The binding site on the probable rubredoxin HupJ poses a problem of mixed chemistry. Aliphatic and aromatic side chains lie among charged groups and exposed backbone, spread over helices, strands and loops. A binder has to cover the greasy parts without leaving the polar ones cut off from both water and partners.

Target sequence: MSGPTRAGFEGSYLGANDRISDLAIMECKICWTPYDPASGDEFRQVLPGTPFTALPEDWHCPNCDAPKAQFIVQSDPGAPALLEQNRVDAQVSALVADFREIWHSKMRDVPLVNKALSIEAVGFRSHEGRGLGVLVSPWFMNLIQLPAAGEDWSGLIPGVKEDLEFPSGLYEFIHNRREMVGGYKACSLYPTMGDFQTQMQAVDLARAVMIELFKAENRAETDRAAEIRASRTAELAALEAAEAEKAETAARAEAMAQPTRRRLISAGLAGEDEGAAE

Starting minibinder, 72 residues: MKKKLTEEELQEFLKFISSDDGRYRLITKILIKRYGFSPKEVTEKFKDYFEEFIEFQIYLFDLFNGDDEPIF

The predicted pose of the binder on its target:
Amino acid sequence: MSGPTRAGFEGSYLGANDRISDLAIMECKICWTPYDPASGDEFRQVLPGTPFTALPEDWHCPNCDAPKAQFIVQSDPGAPALLEQNRVDAQVSALVADFREIWHSKMRDVPLVNKALSIEAVGFRSHEGRGLGVLVSPWFMNLIQLPAAGEDWSGLIPGVKEDLEFPSGLYEFIHNRREMVGGYKACSLYPTMGDFQTQMQAVDLARAVMIELFKAENRAETDRAAEIRASRTAELAALEAAEAEKAETAARAEAMAQPTRRRLISAGLAGEDEGAAE
Amino acid sequence: MKKKLTEEELQEFLKFISSDDGRYRLITKILIKRYGFSPKEVTEKFKDYFEEFIEFQIYLFDLFNGDDEPIF
């Protein structure tokens, strides 16, 4: 639902200016003198770049001395971006509320959740018309994409995989749908949350993700990057082989001491497909 | 508590860390640059995550029987 023009700031700017952007150009309704944040107010020691909402409550019109409350919006070049952020914030609020309900009703007693954490949306903004940010929870940390204005994701099929491109590379998202939220897409950043001792640690990582995601220098760059990954792969495989050899040697020594059946170091485990591919 | 990966699970993990998956590159770079981990420490950390993730998914599947809406 679109709001009224002029953002409804007349006569109420002092306590409810959340609806104007930092770039709003205001004007005194008595004498028509503008306040433009780009210029500030040199006479009253207001630096250029100061939003109208950041002016002291005792600031007055430099021409006619009218109080701050007598200013109305002349134009707001930041209004489209502000309205888009408000739209995303509403989607995020619904998402957070829904997952808080899941936490309180279903997940609190589940093993492997991290009870030191809580549901928190981090860094959500509009990116190419769609909401994008990280949802932190006691049992996941997911990069979330939300539908654009007017976009209908009610037909998403949960479990469908889609690669989404950002400056830092390709990321595999899973399509999801929940009754209270509608459709969304999620990319698992951490499959378990046990590494975080505090909420701040998890949020700090989520903030770093929302910065580094957009840096092109984080893409796969050279043969050297592939070589480093190959070296890590070989190192891990060697560690696992060394552990298997130690266990086999111990089992052989035990078998010689006791003529009991030989035990495999590790039996095959009937596991599900790994969700880490998500 | 700590379970060894099966051979199949280890191969899937090795595939994951050797891929061009942006998630692996991004988190690896953040952990090294911001938190001072060595590349070896990050690889071990991701192996631990992979082991815990498999165990957690089996538990959730049994608990919810697959009927509920996604919880991720």

Every structure and binding outcome here is computed, and none is measured. Mutations are made in the binder, each time on the running best, and are carried forward only when predicted binding improves.

## Variant 1: Y49F+F56E

In binder helix 3, Tyr49 rests on target Tyr190 and Pro191 and hydrogen-bonds to Asp195, while Phe56 covers target Val110, Leu112 and Trp139. With Y49F+F56E logged, predicted affinity worsens.

The pose shifts. Phe49 loses target Asp195, and Glu56 only grazes target Leu112. A carboxylate facing a nonpolar patch is a likely cost, though neither mutation is tested alone.

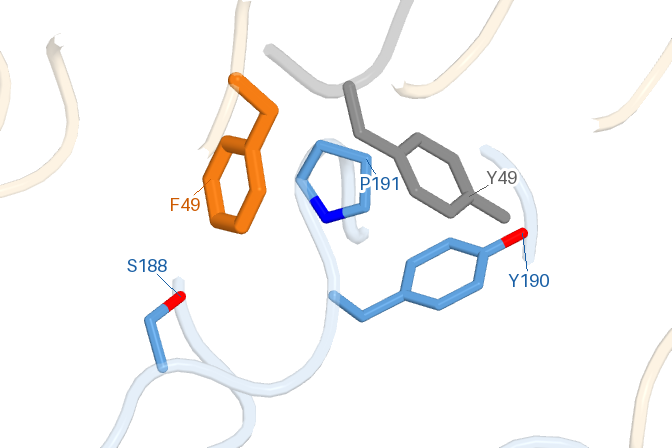
Y49F near target Ser188, Tyr190 and Pro191 (blue), with the old side chain gray, the new one orange and the old binder laid onto the new pose. Only one of the repeated predictions is pictured each time, with dashes for its possible hydrogen bonds; the text goes by what most predictions agree on, which may be fewer bonds.

## Variant 2: S19W+Y59L

Binder loop residue Ser19 brushes target Arg229, and Tyr59 in helix 3 lies against target Val110 and Pro111. The predicted outcome for S19W+Y59L, compared with the running best, is a loss.

Trp19 adds no real contact, and Leu59 keeps only target Val110 in a shifted pose. Thinner coverage of that target loop may contribute.

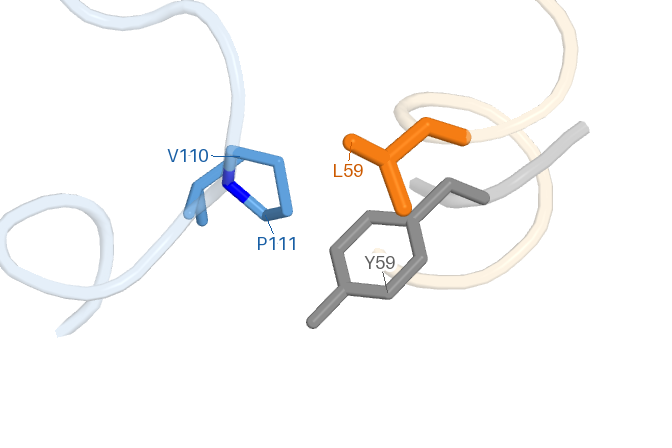
Y59L beside target Val110 and Pro111.

## Variant 3: L26K+K29M

In binder helix 2, Leu26 nestles among target Tyr171, Val209, Glu212, Leu213 and Asn218, and Lys29 hydrogen-bonds to the backbone of target Glu217. Bearing L26K+K29M, the binder is predicted to bind far less strongly.

No reliable pose emerges. Burying a lysine charge in a largely hydrophobic pocket is a plausible cause, perhaps compounded by removing the donor at position 29.

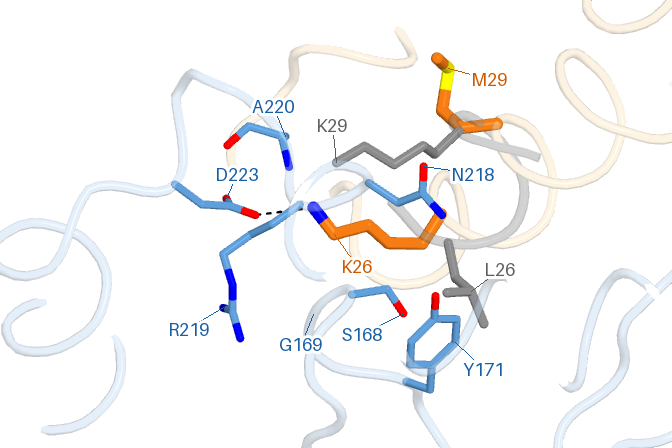
L26K+K29M near target Tyr171, Asn218 and Arg219.

## Variant 4: Y35R+Y59R

Tyr35 in binder helix 2 skims target Asp204 and Leu205, while Tyr59 covers target Val110 and Pro111. If Y35R+Y59R is introduced, the computed verdict for binding is impairment.

Arg35 stays peripheral, Arg59 moves to target Leu112, and binder Asp68 loses its salt bridge to target Lys106. A new bridge from binder Arg34 to target Glu212 apparently does not compensate.

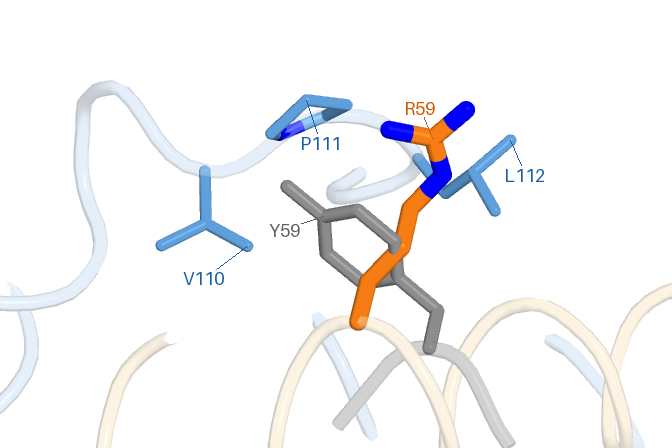
Y59R beside target Val110, Pro111 and Leu112.

## Variant 5: K4L+F56Y

Lys4, near the binder's N-terminus, hardly reaches target Glu243, and Phe56 sits on target Val110, Leu112 and Trp139. Predicted affinity for K4L+F56Y shows no real departure from the running best.

Leu4 meets target Glu235, Leu236 and Leu239, and Tyr56 hydrogen-bonds to the backbone of target Trp139. The shifted pose sheds packing elsewhere, which may cancel these additions.

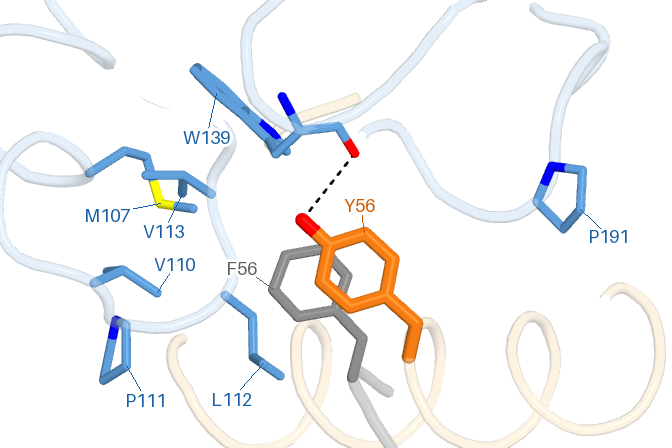
F56Y among target Val110, Leu112 and Trp139.

## Variant 6: I17V+R34E

Ile17 in binder helix 1 lightly contacts target Arg229, Thr233 and Leu236, and Arg34 in helix 2 leans on target Ala208. Logged I17V+R34E: modelled affinity falls.

Val17 settles on target Thr233, while Glu34 gives up target Ala208 and sits near Glu212. Repulsion between the carboxylates is a reasonable explanation.

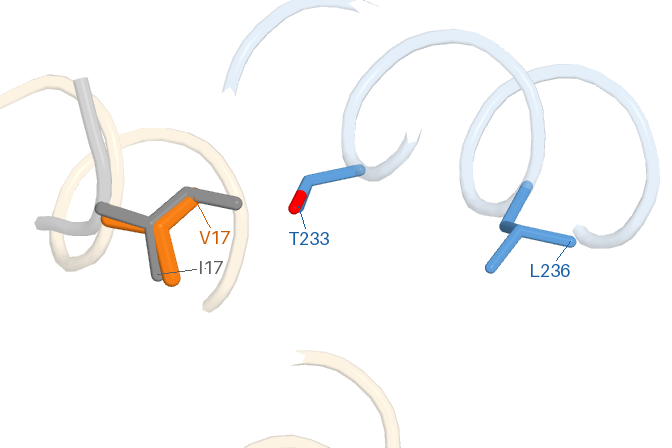
I17V beside target Thr233 and Leu236.

## Variant 7: I30P+F72L

Ile30 in binder helix 2 fits against target Leu205, Ala208, Val209 and Glu212, and the terminal Phe72 meets target Trp139 and Phe140. Against the running best, the predicted outcome for I30P+F72L is a large loss.

The binder cannot be placed with confidence. Proline lacks the amide hydrogen a helix needs, so it probably distorts helix 2 where it meets the target.

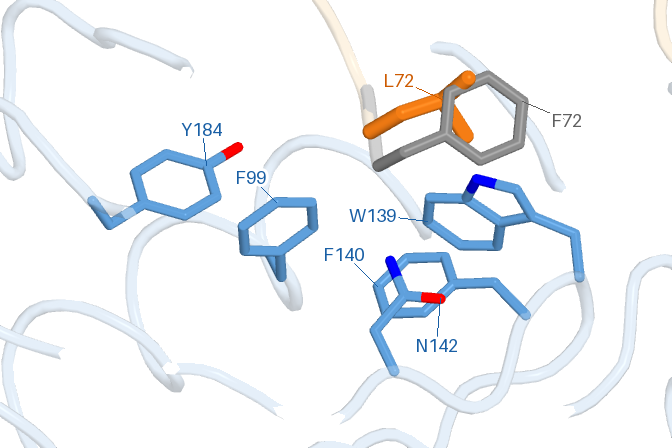
F72L near target Phe99, Trp139 and Phe140, with the variant laid onto the earlier design's pose.

## Variant 8: E12R+L26F

Glu12 in binder helix 1 touches target Glu274, and Leu26 fills the pocket lined by target Tyr171, Val209 and Leu213. With E12R+L26F, the binder is expected to bind much more weakly.

Arg12 moves to target Ser266 and Ala267, and Phe26 keeps the pocket contacts except target Asn218. The ring may fit poorly, but the contacts do not explain so large a drop.

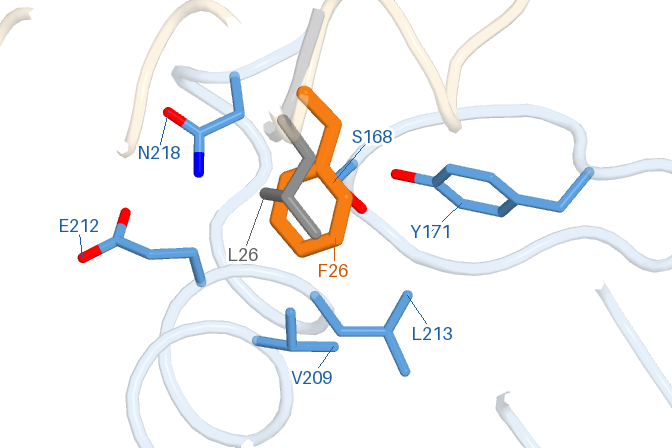
L26F among target Tyr171, Val209, Glu212 and Leu213.

## Variant 9: K29R+Y49L

Binder Lys29 bonds to the backbone of target Glu217 and touches Asn218, while Tyr49 spans target Tyr190, Pro191 and Asp195. The affinity prediction for K29R+Y49L reads as an improvement over the running best.

Arg29 hydrogen-bonds to target Asn218, and Leu49 holds target Tyr190 and Pro191 without Asp195. Binder Arg23 also reaches target Tyr171. Guanidinium may suit the polar rim, and nonpolar packing seems sufficient at position 49. Both mutations carry forward, their shares unresolved.

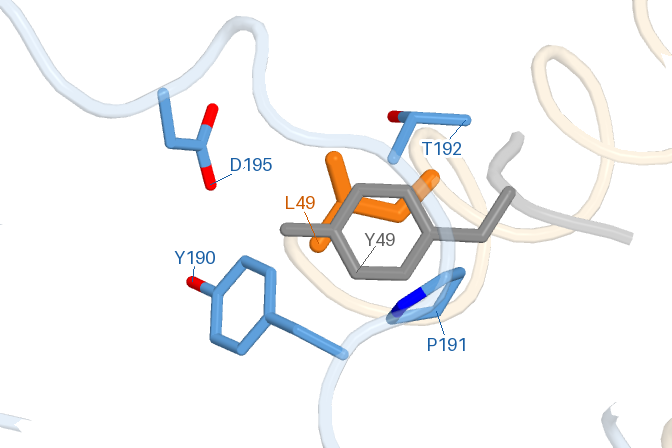
Y49L beside target Tyr190, Pro191 and Asp195.

## Variant 10: G22Y+E44R

Gly22 in binder helix 2 shares a backbone hydrogen bond with target Leu170, and Glu44 in helix 3 pairs with target Arg232. With G22Y+E44R logged, predicted affinity is maintained.

Tyr22 trades that bond for packing on target Gly169, Leu170, Tyr171 and Arg219, while Arg44 pairs with target Glu235. The exchanges appear to balance.

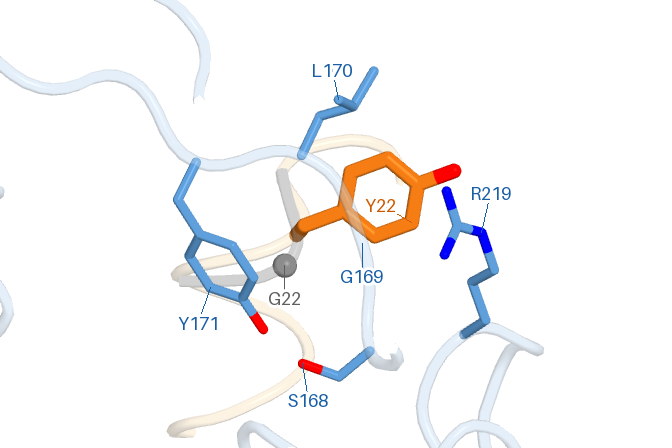
G22Y against target Gly169, Leu170, Tyr171 and Arg219.

## Variant 11: F46L+Y59K

In binder helix 3, Phe46 grazes target Tyr190 and Pro191, and Tyr59 lies on target Val110 and Pro111. The computed outcome for F46L+Y59K, relative to the running best, is a wash.

Leu46 makes no lasting contact, and Lys59 retains target Pro111. Gains elsewhere, including a salt bridge from binder Arg23 to target Glu172, may offset the lost packing.

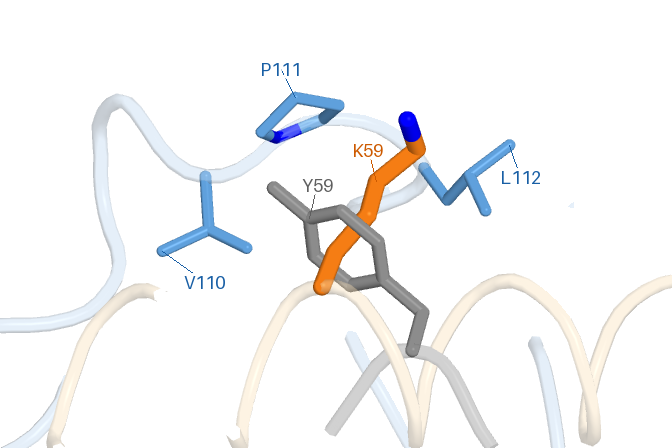
Y59K beside target Val110, Pro111 and Leu112.

## Variant 12: E69I+F72L

In the binder's tail, Glu69 pairs with target Arg178 but lies near the like-charged Glu179, and Phe72 contacts target Trp139 and Phe140. Bearing E69I+F72L, the binder has about the same predicted strength.

The pose shifts, Ile69 disengages, and Leu72 keeps only a backbone bond to target Asn176. These tail side chains seem dispensable, which points toward the proline as the main problem in variant 7.

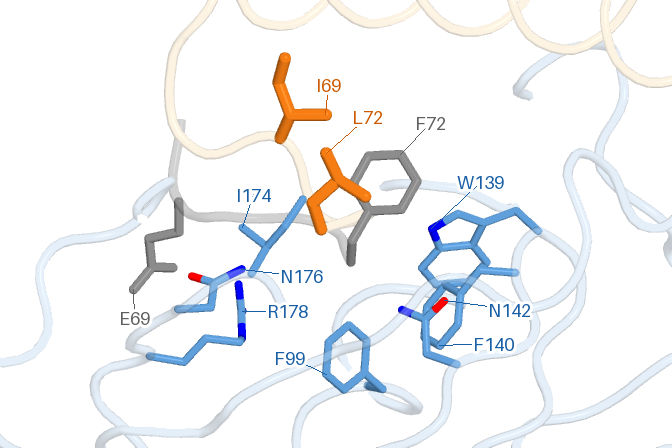
E69I+F72L near target Trp139, Phe140, Asn176 and Arg178.

## Variant 13: R25Y+E52Y

Arg25 in binder helix 2 now only brushes target Asn218 and Arg219. Glu52 in helix 3 touches target Leu112 and hydrogen-bonds to Thr192. If R25Y+E52Y is introduced, the predicted verdict is severe impairment.

In a shifted pose, Tyr25 meets target Ala220 and Tyr52 touches target Thr192 without the hydrogen bond. Bulky rings may suit these polar edges poorly, though neither can be singled out.

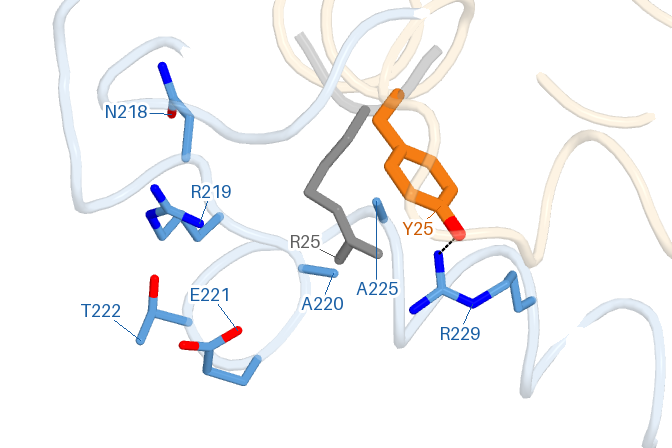
R25Y near target Asn218, Arg219 and Ala220.

## Variant 14: F56L+P70S

Binder Phe56 covers target Val110, Leu112 and Trp139, while Pro70 in the tail rests on target Asn176 and bonds through its backbone to Arg178. Predicted affinity for F56L+P70S marks an improvement over the running best.

Ser70 keeps both contacts and adds a hydrogen bond to target Asn176. Leu56 touches its patch only lightly, and binder Leu60 gains target Val110. The new bond may help, as may a smaller hydrophobe that lets helix 3 settle. Both mutations carry forward.

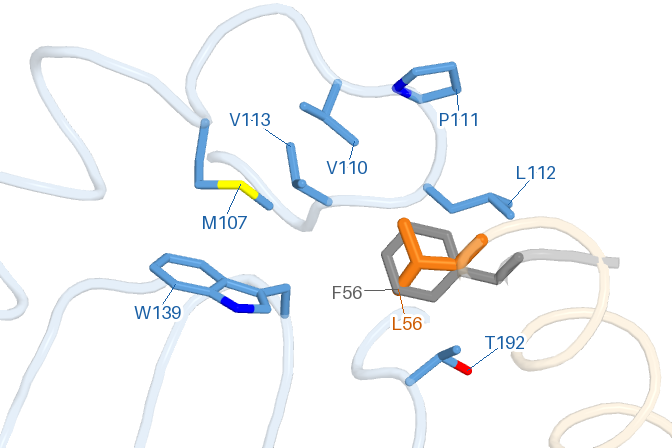
F56L among target Val110, Leu112 and Trp139.

## Variant 15: S18G+D67E

Ser18 in binder helix 1 skims target Arg229 and Thr233, and Asp67 in the tail has no stable partner. Logged S18G+D67E: modelled affinity holds steady.

Gly18 grazes target Arg232 and Glu67 stays free, while binder Glu69 gains a salt bridge to target Lys106 and loses other contacts. Both mutated positions appear peripheral.

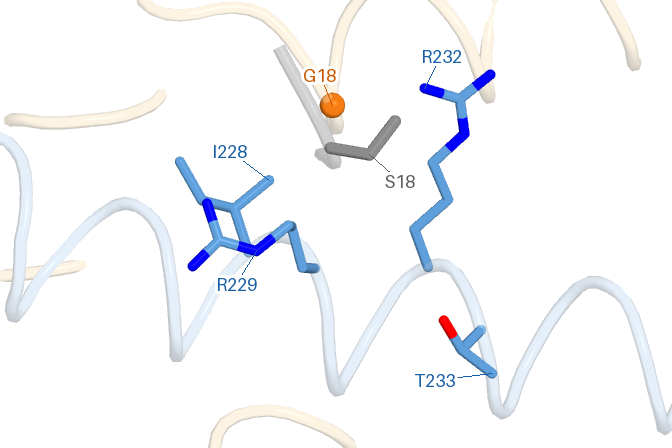
S18G near target Arg229, Arg232 and Thr233.

## Variant 16: K15D+G22Q

Lys15 in binder helix 1 makes no persistent contact, and Gly22 bonds to the backbone of target Leu170. Beside the running best, the predicted outcome for K15D+G22Q is a wash.

Asp15 stays unengaged, and Gln22 hydrogen-bonds instead to the backbone of target Ser168 and Asn218. The pose shifts and binder Ile71 leaves target Ile102 and Met107, possibly cancelling any benefit.

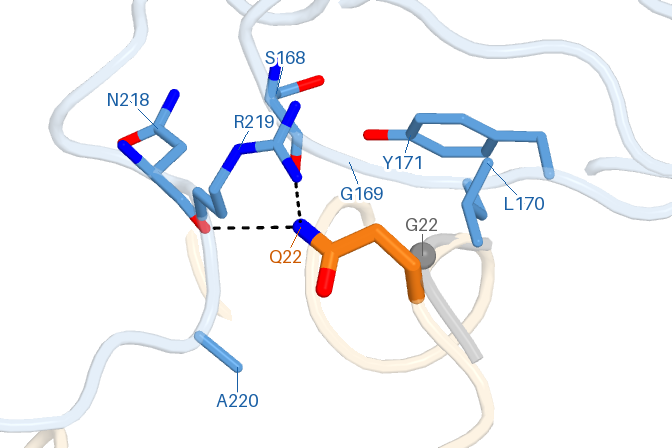
G22Q near target Ser168, Tyr171 and Asn218.

## Variant 17: F53M+E55V

In binder helix 3, Phe53 contacts target Pro191 and Gly268, and Glu55 lies against target Leu112. Bearing F53M+E55V, the binder is predicted to bind with essentially unchanged strength.

Despite a shifted pose, Met53 keeps target Pro191 and Val55 keeps target Leu112. Either position seems able to supply that packing with more than one side chain.

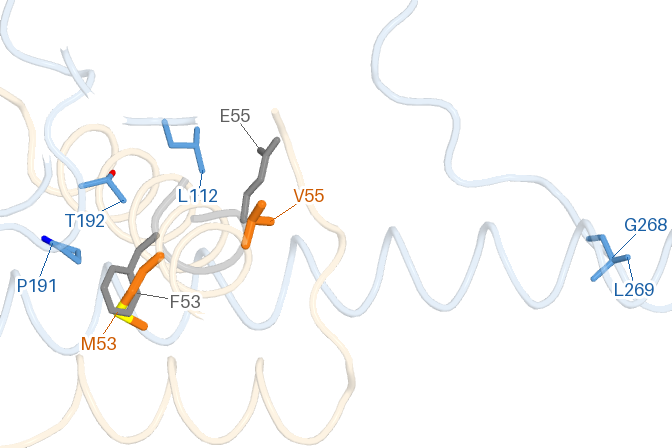
F53M+E55V near target Leu112, Pro191 and Gly268.

## The final design

The overall best is variant 14, which carries K29R+Y49L+F56L+P70S. It is predicted to bind far better than the start, with a confidently modelled interface.

Final sequence: MKKKLTEEELQEFLKFISSDDGRYRLITRILIKRYGFSPKEVTEKFKDLFEEFIELQIYLFDLFNGDDESIF

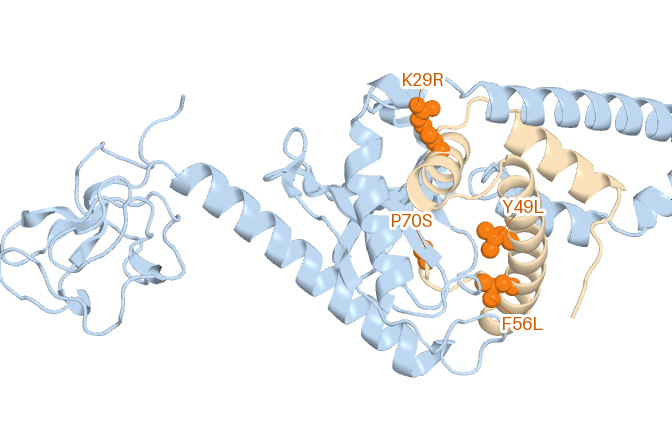
The final complex, with the target pale blue, the binder pale orange and side chains that differ from the start as orange spheres.

## What the target asks of a binder

The predictions favor an intact binder helix 2 with aliphatic Leu26 and Ile30 set into the surface formed by target Tyr171, Leu205, Val209 and Leu213. Around them, binder Arg23, Arg25, Arg29 and Arg34 reach target Glu172, the Ser168 backbone, Asn218 and Glu212, respectively.

On binder helix 3, they favor leucine at 49 against target Tyr190 and Pro191, and Glu52 bonded to target Thr192. Binder Leu56, Tyr59 and Leu60 face the nonpolar loop around target Val110, although lysine at 59 is tolerated in one pairing. In the tail, they favor a small hydrogen-bonding residue at 70 beside target Asn176.

Because the mutations come in pairs, each single-position preference is an inference. The predictions weigh most heavily against variants with lysine or an aromatic ring at 26, proline at 30, or tyrosines at both 25 and 52. They also disfavor acidic side chains at 34 and 56.